# Designing a minibinder against a Cyanovirin-N domain protein

The target is a Cyanovirin-N domain-containing protein from the fungus Monilinia vaccinii-corymbosi, and the sequence used here may be a single domain of it.

Target sequence: MAKLSFSVLIISLLASVANAQQPTQGAVLGFLDNSICNIPTAFLNNDPGSVDYGKLTVECPPNSGVLRTIWLDKCISVSANGHLQWDAKNPGFLRKCSGCRLVRNRVVECSCSKGFTSIALSDGILFDKDSGNLLCPGGLLTSRS

Starting binder, 67 residues: MKEFEGMSEDEFRENMMYHVSKAGQDPKEAEKLKKRVSKEILRRFLRFLEKNDNQKDAIEVVKKLLE

The site spans strands, loops and a helical stretch. The target's Phe43, Lys55, Thr57, Glu59 and Leu67 lie in strands, and Pro40 and Thr41 are helical. Nearby loops carry Asn38, Asn63 and an acidic segment that includes Asp47 and Asp52. The starting binder meets this surface mainly through its second helix, with further contacts from its fourth helix and a loop.

All structures and binding effects described here come from computation, and none has been measured. Each variant is made from, and compared with, the incumbent, meaning the best design up to that point. Edits always refer to the binder.

## The second helix and its neighbours

The first variant, D10L+Y18Q, is predicted to impair binding severely. In the incumbent, the binder's Asp10 hydrogen-bonds to the target's Asn45 and Ser50, while its Tyr18 lies against the target's Thr41, Glu59 and Leu67 and hydrogen-bonds to Glu59. Leucine cannot make side-chain hydrogen bonds, and glutamine lacks tyrosine's broad ring. Either change could be costly, but the variant has no reliable pose to help separate them.

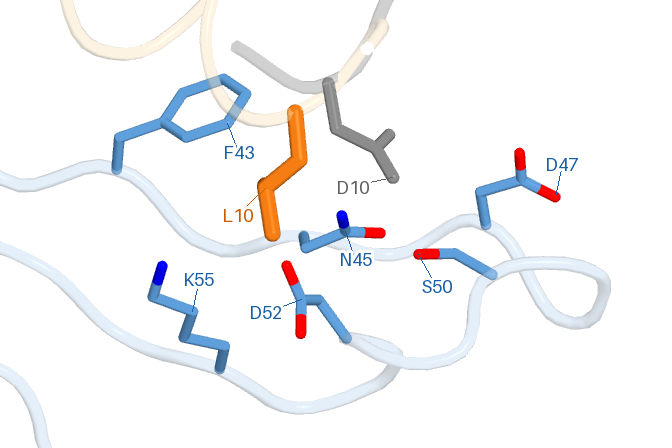
D10L is overlaid on the earlier design's pose near the target's Asn45, Asp47, Ser50 and Asp52, with the old side chain gray, the new one orange and target residues blue. Each close-up shows one of several predicted models, with close polar atoms joined by dashes; a bond that most other predictions lack is treated as absent in the text.

With E14Y+F48W, predicted binding is weaker. The binder's Glu14 forms a salt bridge with the target's Lys55 and rests on its Phe43 and Thr57. Phe48, in the binder's fourth helix, also meets that phenylalanine. Tyrosine gives up the charge pairing and tryptophan needs more room, although both explanations are tentative because the variant's placement is uncertain.

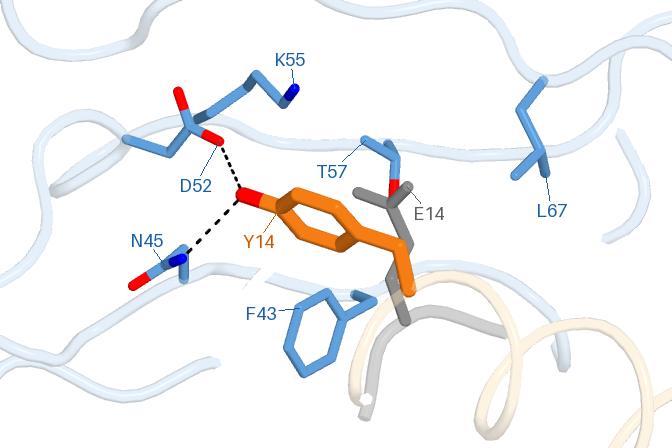
E14Y is shown with the target's Phe43, Lys55, Thr57 and Leu67.

Computed binding goes down sharply for S21V+Q25K. The binder's Ser21 sits against the target's Pro40 and Thr41 and hydrogen-bonds to the Pro40 backbone. One turn along the helix, its Gln25 hydrogen-bonds to the target's Asn38. Valine replaces a small polar group with a branched hydrophobic one, and lysine replaces a neutral amide with a charge. No dependable pose emerges, and the loss cannot be assigned to either edit.

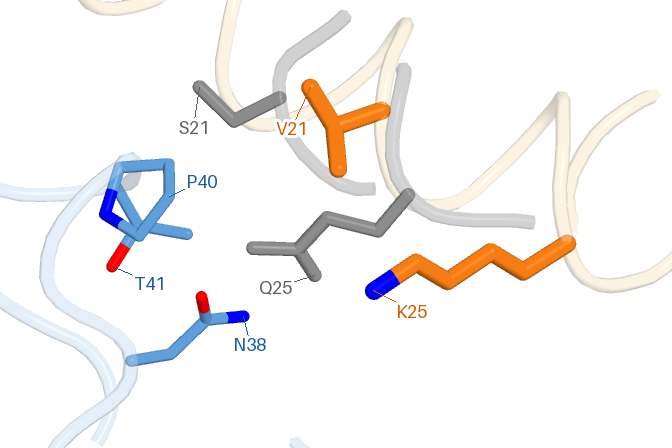
S21V and Q25K appear beside the target's Asn38, Pro40 and Thr41.

## The acidic loop

D10E alone is expected to hurt a great deal, and leaves the binding mode unresolved. The binder's Asp10 makes its hydrogen bonds to the target's Asn45 and Ser50 while lying close to the like charges of Asp47 and Asp52. Glutamate keeps the charge but carries it one carbon farther out. That may spoil the hydrogen-bond geometry or bring the charge nearer the target's acids.

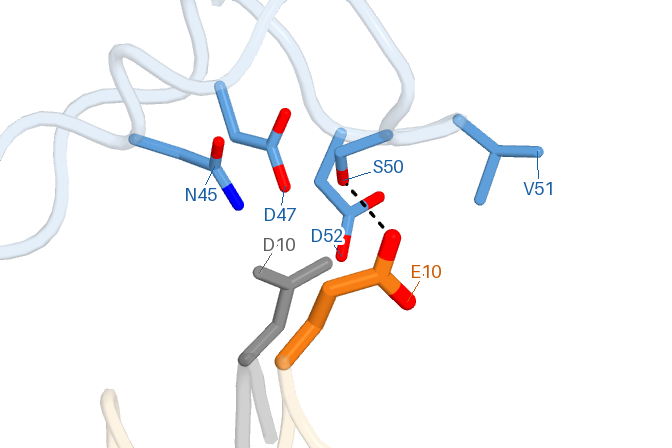
D10E is drawn with the target's Asn45, Asp47, Ser50 and Asp52.

Predicted binding is also reduced by D10H, though less severely. The binder's His10 rests against the target's Asn45, but the hydrogen bonds to Asn45 and Ser50 are gone. Removing the negative charge is therefore not enough to help, and the result suggests that well-placed hydrogen bonds matter at this position. The starting design remains the incumbent.

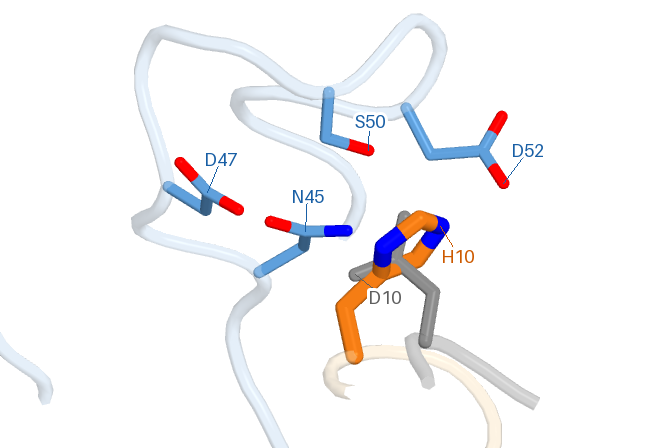
D10H is shown among the target's Asn45, Asp47, Ser50 and Asp52.

## The rim and the helical patch

N15Q+K56E is predicted to improve binding. Neither original residue holds a steady contact with the target. The longer Gln15, in the binder's second helix, just grazes the target's Leu67, while Glu56, in the fifth helix, still has no lasting partner there. These contacts do little to explain the gain, and neither edit is tested alone. Both are carried forward in the new incumbent.

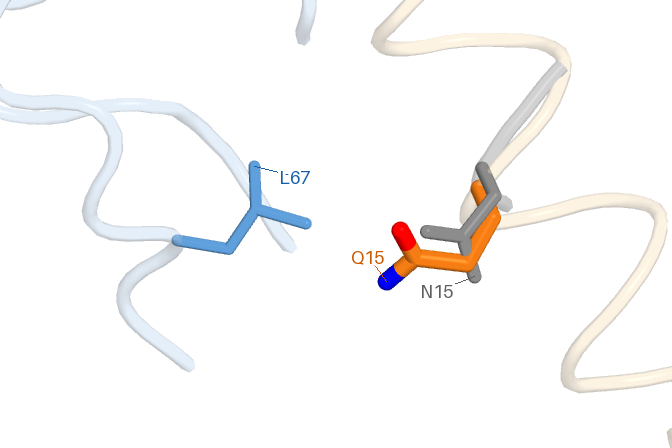
N15Q is shown beside the target's Leu67.

For S21D, predicted binding is much weaker, and the binder cannot be placed with confidence. Its serine fits against the target's Pro40 and Thr41 and donates a hydrogen bond to the backbone. Aspartate is larger, charged and normally unable to donate that bond. A plausible reading is that a carboxylate is hard to accommodate against a proline ring and a backbone carbonyl.

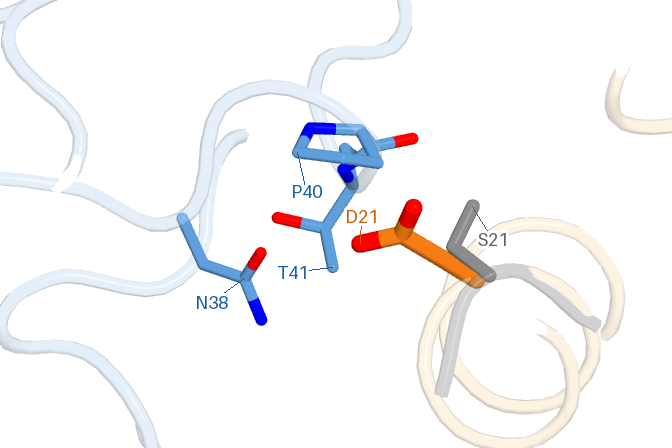
S21D is laid onto the earlier design's pose near the target's Asn38, Pro40 and Thr41.

Computed binding goes up with S21A+Q55Y. The binder's Ala21 keeps the packing against the target's Pro40 and Thr41 without serine's hydrogen bond, so that bond appears dispensable. In a binder loop, Gln55 has no steady target contact, whereas Tyr55 brushes the target's Phe43 and Leu44. Alanine's preference for helices and the added aromatic surface could each contribute. The pair joins the incumbent.

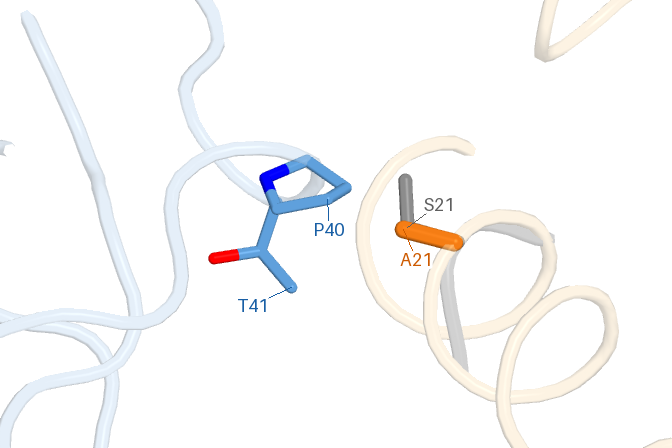
S21A is drawn next to the target's Pro40 and Thr41.

## The strand surface

F48L is expected to hurt. The binder's Phe48 packs against the target's Phe43, but Leu48 keeps no consistent contact with the target. Leucine is still hydrophobic and suits a helix, so the likely shortfall is in reach and shape: it cannot supply the ring that meets the target's own.

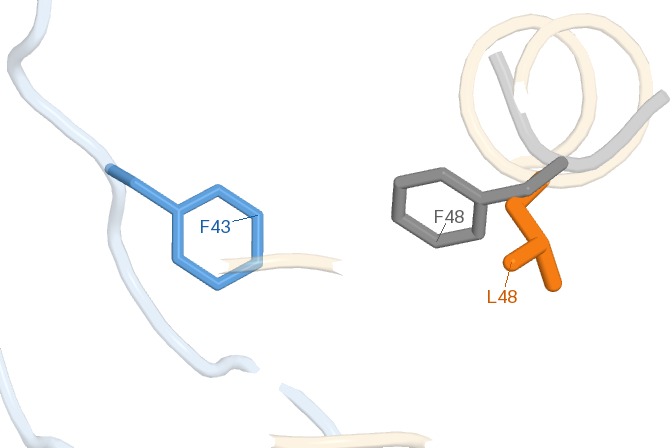
F48L is shown with the target's Phe43.

Y18K is predicted to impair binding heavily, with no trustworthy pose resulting. The binder's Tyr18 covers the target's Thr41 and Leu67 and both touches and hydrogen-bonds to Glu59. Lysine could in principle pair with that glutamate, but its narrow, flexible chain is probably a poor substitute for the ring. A complementary charge does not make up for the tyrosine.

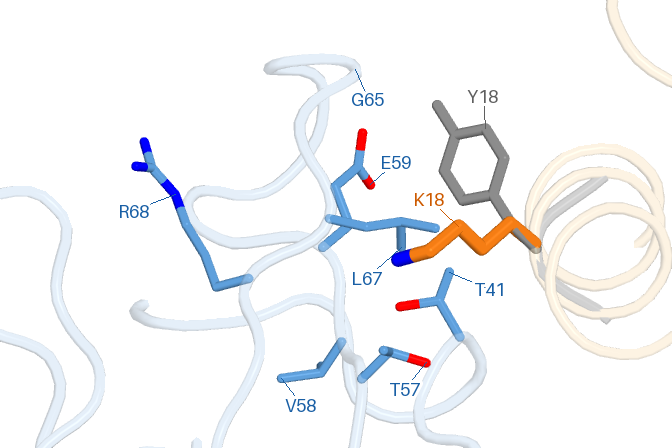
Y18K is overlaid on the earlier design's pose with the target's Thr41, Thr57, Glu59 and Leu67.

Predicted binding falls steeply for Y18I+Y55L as well. Both binder tyrosines become aliphatic, removing the hydroxyl that bonds to the target's Glu59 and the loop ring that lightly touches its Phe43 and Leu44. The more extensive contacts of Tyr18 make it the likelier source of the loss, but this pair yields no reliable structure and does not isolate it.

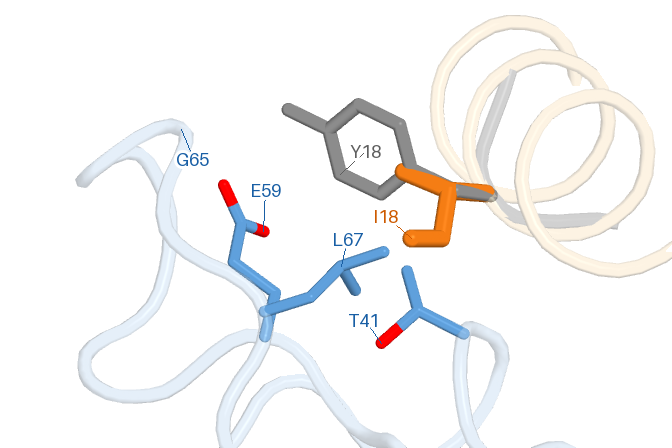
Y18I is placed on the earlier design's pose beside the target's Thr41, Glu59, Gly65 and Leu67.

With M17Y, predicted binding is stronger. Met17, in the binder's second helix, packs only against the target's Phe43. Tyr17 keeps that contact, extends to Thr41 and hydrogen-bonds to the target's Asn105. The ring seems to cover more of the surface while delivering its hydroxyl to a polar partner. The binder's Ala21 loses its contact with the target's Pro40, but the balance is favorable and this variant becomes the incumbent.

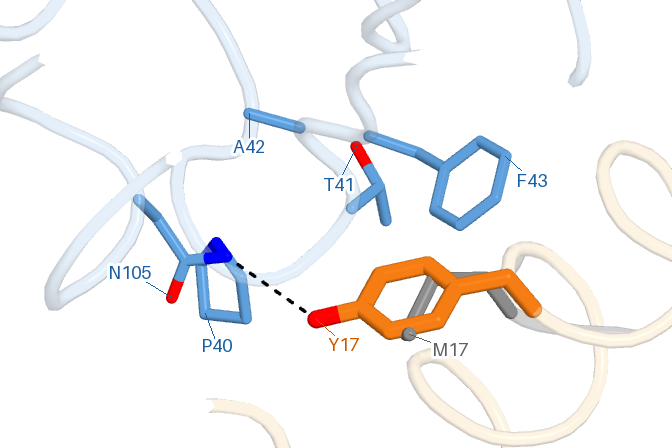
M17Y is shown with the target's Pro40, Thr41, Phe43 and Asn105.

## Along the contact helix

Y17K+Q25R is expected to hurt badly. It removes the binder's ring from the target's Thr41 and Phe43, along with the hydroxyl that reaches Asn105. It also replaces the amide that bonds to the target's Asn38. Two long cationic side chains may fit these uncharged partners poorly, but the pose is uncertain and their separate effects are unknown.

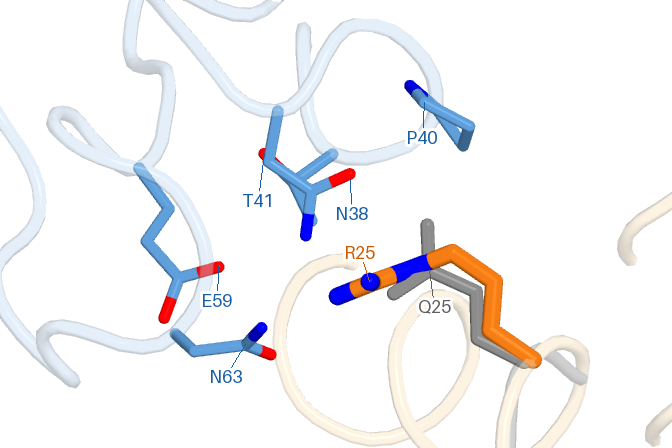
Q25R is laid onto the earlier design's pose near the target's Asn38, Pro40, Glu59 and Asn63.

Computed binding drops far below the incumbent's for Y18A+A21L. Alanine strips away nearly all of the binder side chain that covers the target's Thr41, Glu59 and Leu67. Leucine adds bulk where the binder's Ala21 already touches Thr41. A gap at one position and crowding at the other are both plausible, though there is no settled pose to check them against.

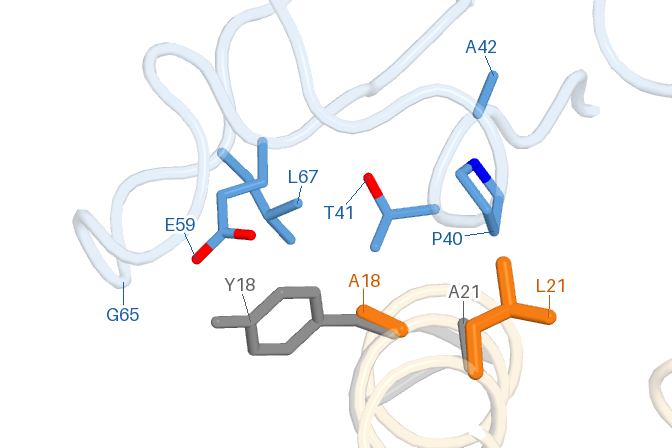
Y18A and A21L are overlaid on the earlier design's pose with the target's Pro40, Thr41, Glu59 and Leu67.

For E14K+F48L, predicted binding is greatly reduced and the binder's position is in doubt. The charge reversal puts a lysine where the binder's Glu14 pairs with the target's Lys55, probably turning attraction into repulsion. F48L, already unfavorable alone in an earlier incumbent, removes a ring from the target's Phe43. The larger loss here suggests that E14K adds a cost of its own.

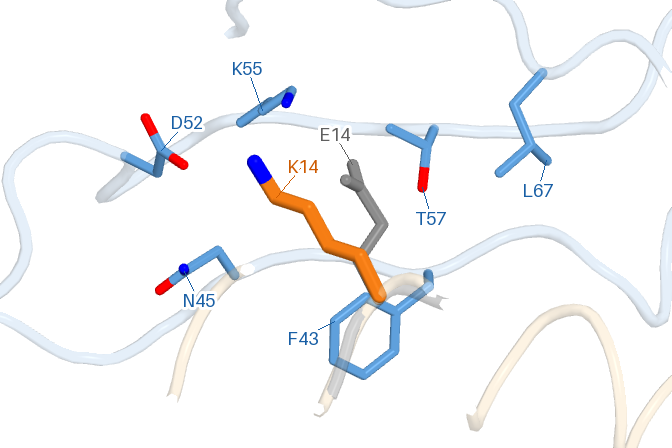
E14K is placed on the earlier design's pose near the target's Phe43, Lys55 and Thr57.

R13Y+Y18N is predicted to impair binding by a wide margin. The binder's Arg13 lies against the target's Phe43, and a tyrosine might seem a reasonable partner for that ring. Asn18, however, is probably too short to span the target's Thr41, Glu59 and Leu67 as Tyr18 does. With no credible pose and position 18 changed too, the variant says little about R13Y itself.

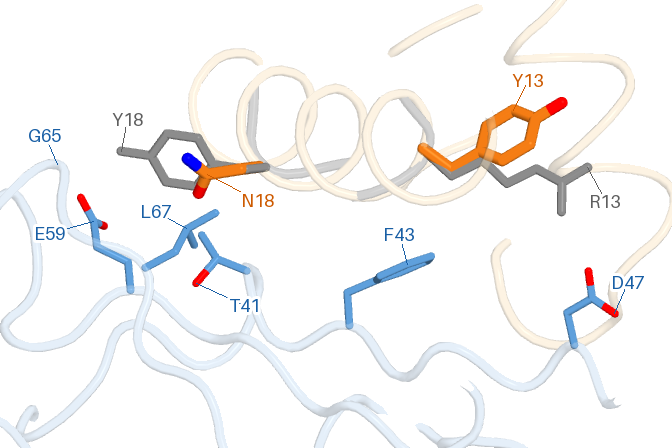
Y18N and R13Y are overlaid on the earlier design's pose with the target's Thr41, Phe43, Glu59 and Leu67.

Predicted binding is essentially unchanged by D10S+A21T. The binder's Ser10 keeps the hydrogen bond to the target's Asn45, loses the one to Ser50, and now touches and hydrogen-bonds to Asp52, where aspartate faced a like charge. The binder's Thr21 meets the target's Pro40 as well as Thr41, and its Tyr17 gains a hydrogen bond to the Pro40 backbone.

These contacts bring no net gain, and the edits could be offsetting each other, so the incumbent stays. Since threonine is about as large as valine, size alone at position 21 is unlikely to explain the earlier S21V+Q25K result.

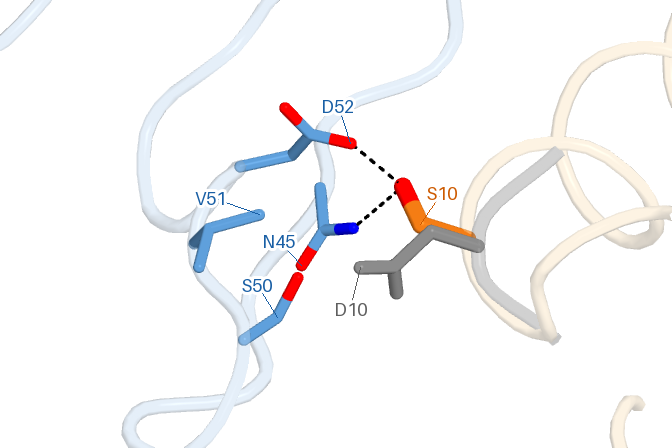
D10S is shown with the target's Asn45, Ser50, Val51 and Asp52.

Y18I on its own makes computed binding go down sharply. The binder's Ile18 still packs against the target's Thr41 and Leu67, but loses both the packing and the hydrogen bond with Glu59. Other contacts shift too. The binder's Arg13 leaves the target's Phe43, and its Lys22 no longer bonds to Asn63. In exchange, its Glu14 bonds to the target's Thr57 and its Ala21 regains Pro40. Hydrophobic contact alone appears insufficient, and the tyrosine may help seat the whole helix.

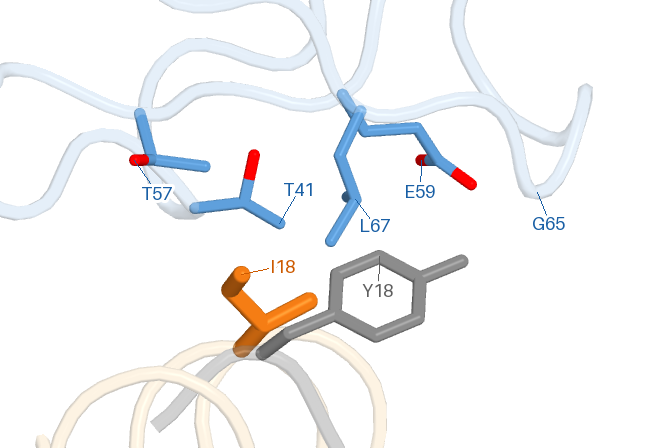
Y18I is drawn with the target's Thr41, Thr57, Glu59 and Leu67.

## The whole interface

The best design carries N15Q+M17Y+S21A+Q55Y+K56E. Its predicted binding is much stronger than the starting binder's, and its interface is modelled with confidence.

Final binder: MKEFEGMSEDEFREQMYYHVAKAGQDPKEAEKLKKRVSKEILRRFLRFLEKNDNYEDAIEVVKKLLE

In this model, the binder's loop engages the target's Arg101 through a salt bridge from Asp53 and packing from Asn54, and its Tyr55 rests on the target's Phe43. No single edit can be credited with these contacts.

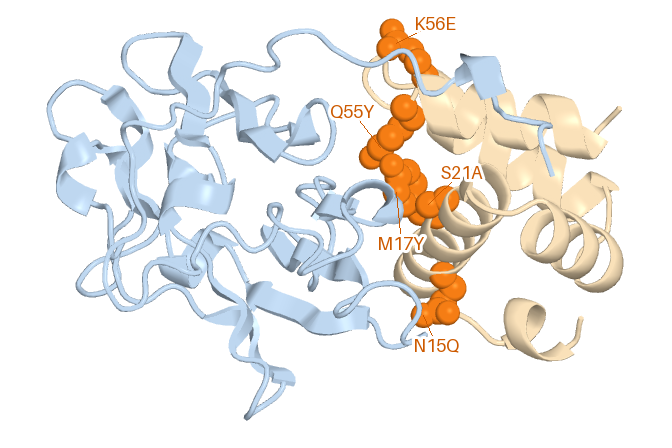
The final complex shows the target in pale blue and the binder in pale orange, with side chains that differ from the start as orange spheres.

## What the target wants

The predictions favor a helix that presents tyrosines at binder positions 17 and 18, each combining ring packing with a hydrogen bond. Tyr18 covers the target's Thr41 and Leu67 and bonds to Glu59, and every variant that replaces it fares far worse. Tyr17 spans the target's Thr41 and Phe43 and reaches Asn105. The target's Phe43 is a shared packing partner, also met by the binder's Arg13, Glu14, Phe48 and Tyr55. At position 48, phenylalanine is preferred to leucine.

Binder position 21 suits a small, uncharged residue, with alanine in the best design, and aspartate should be avoided there. Position 10 appears to want a short hydrogen-bonding side chain. Aspartate serves, serine is tolerated alongside A21T, and glutamate and histidine are both disfavored.

Around this core, the models support keeping the binder's Glu14 opposite the target's Lys55, its Lys22 opposite Glu59, its Asp53 opposite Arg101 and its Gln25 beside Asn38. These rest on weaker evidence, since none is varied alone. Above all, the predictions argue against trading an interface ring for a smaller or charged side chain.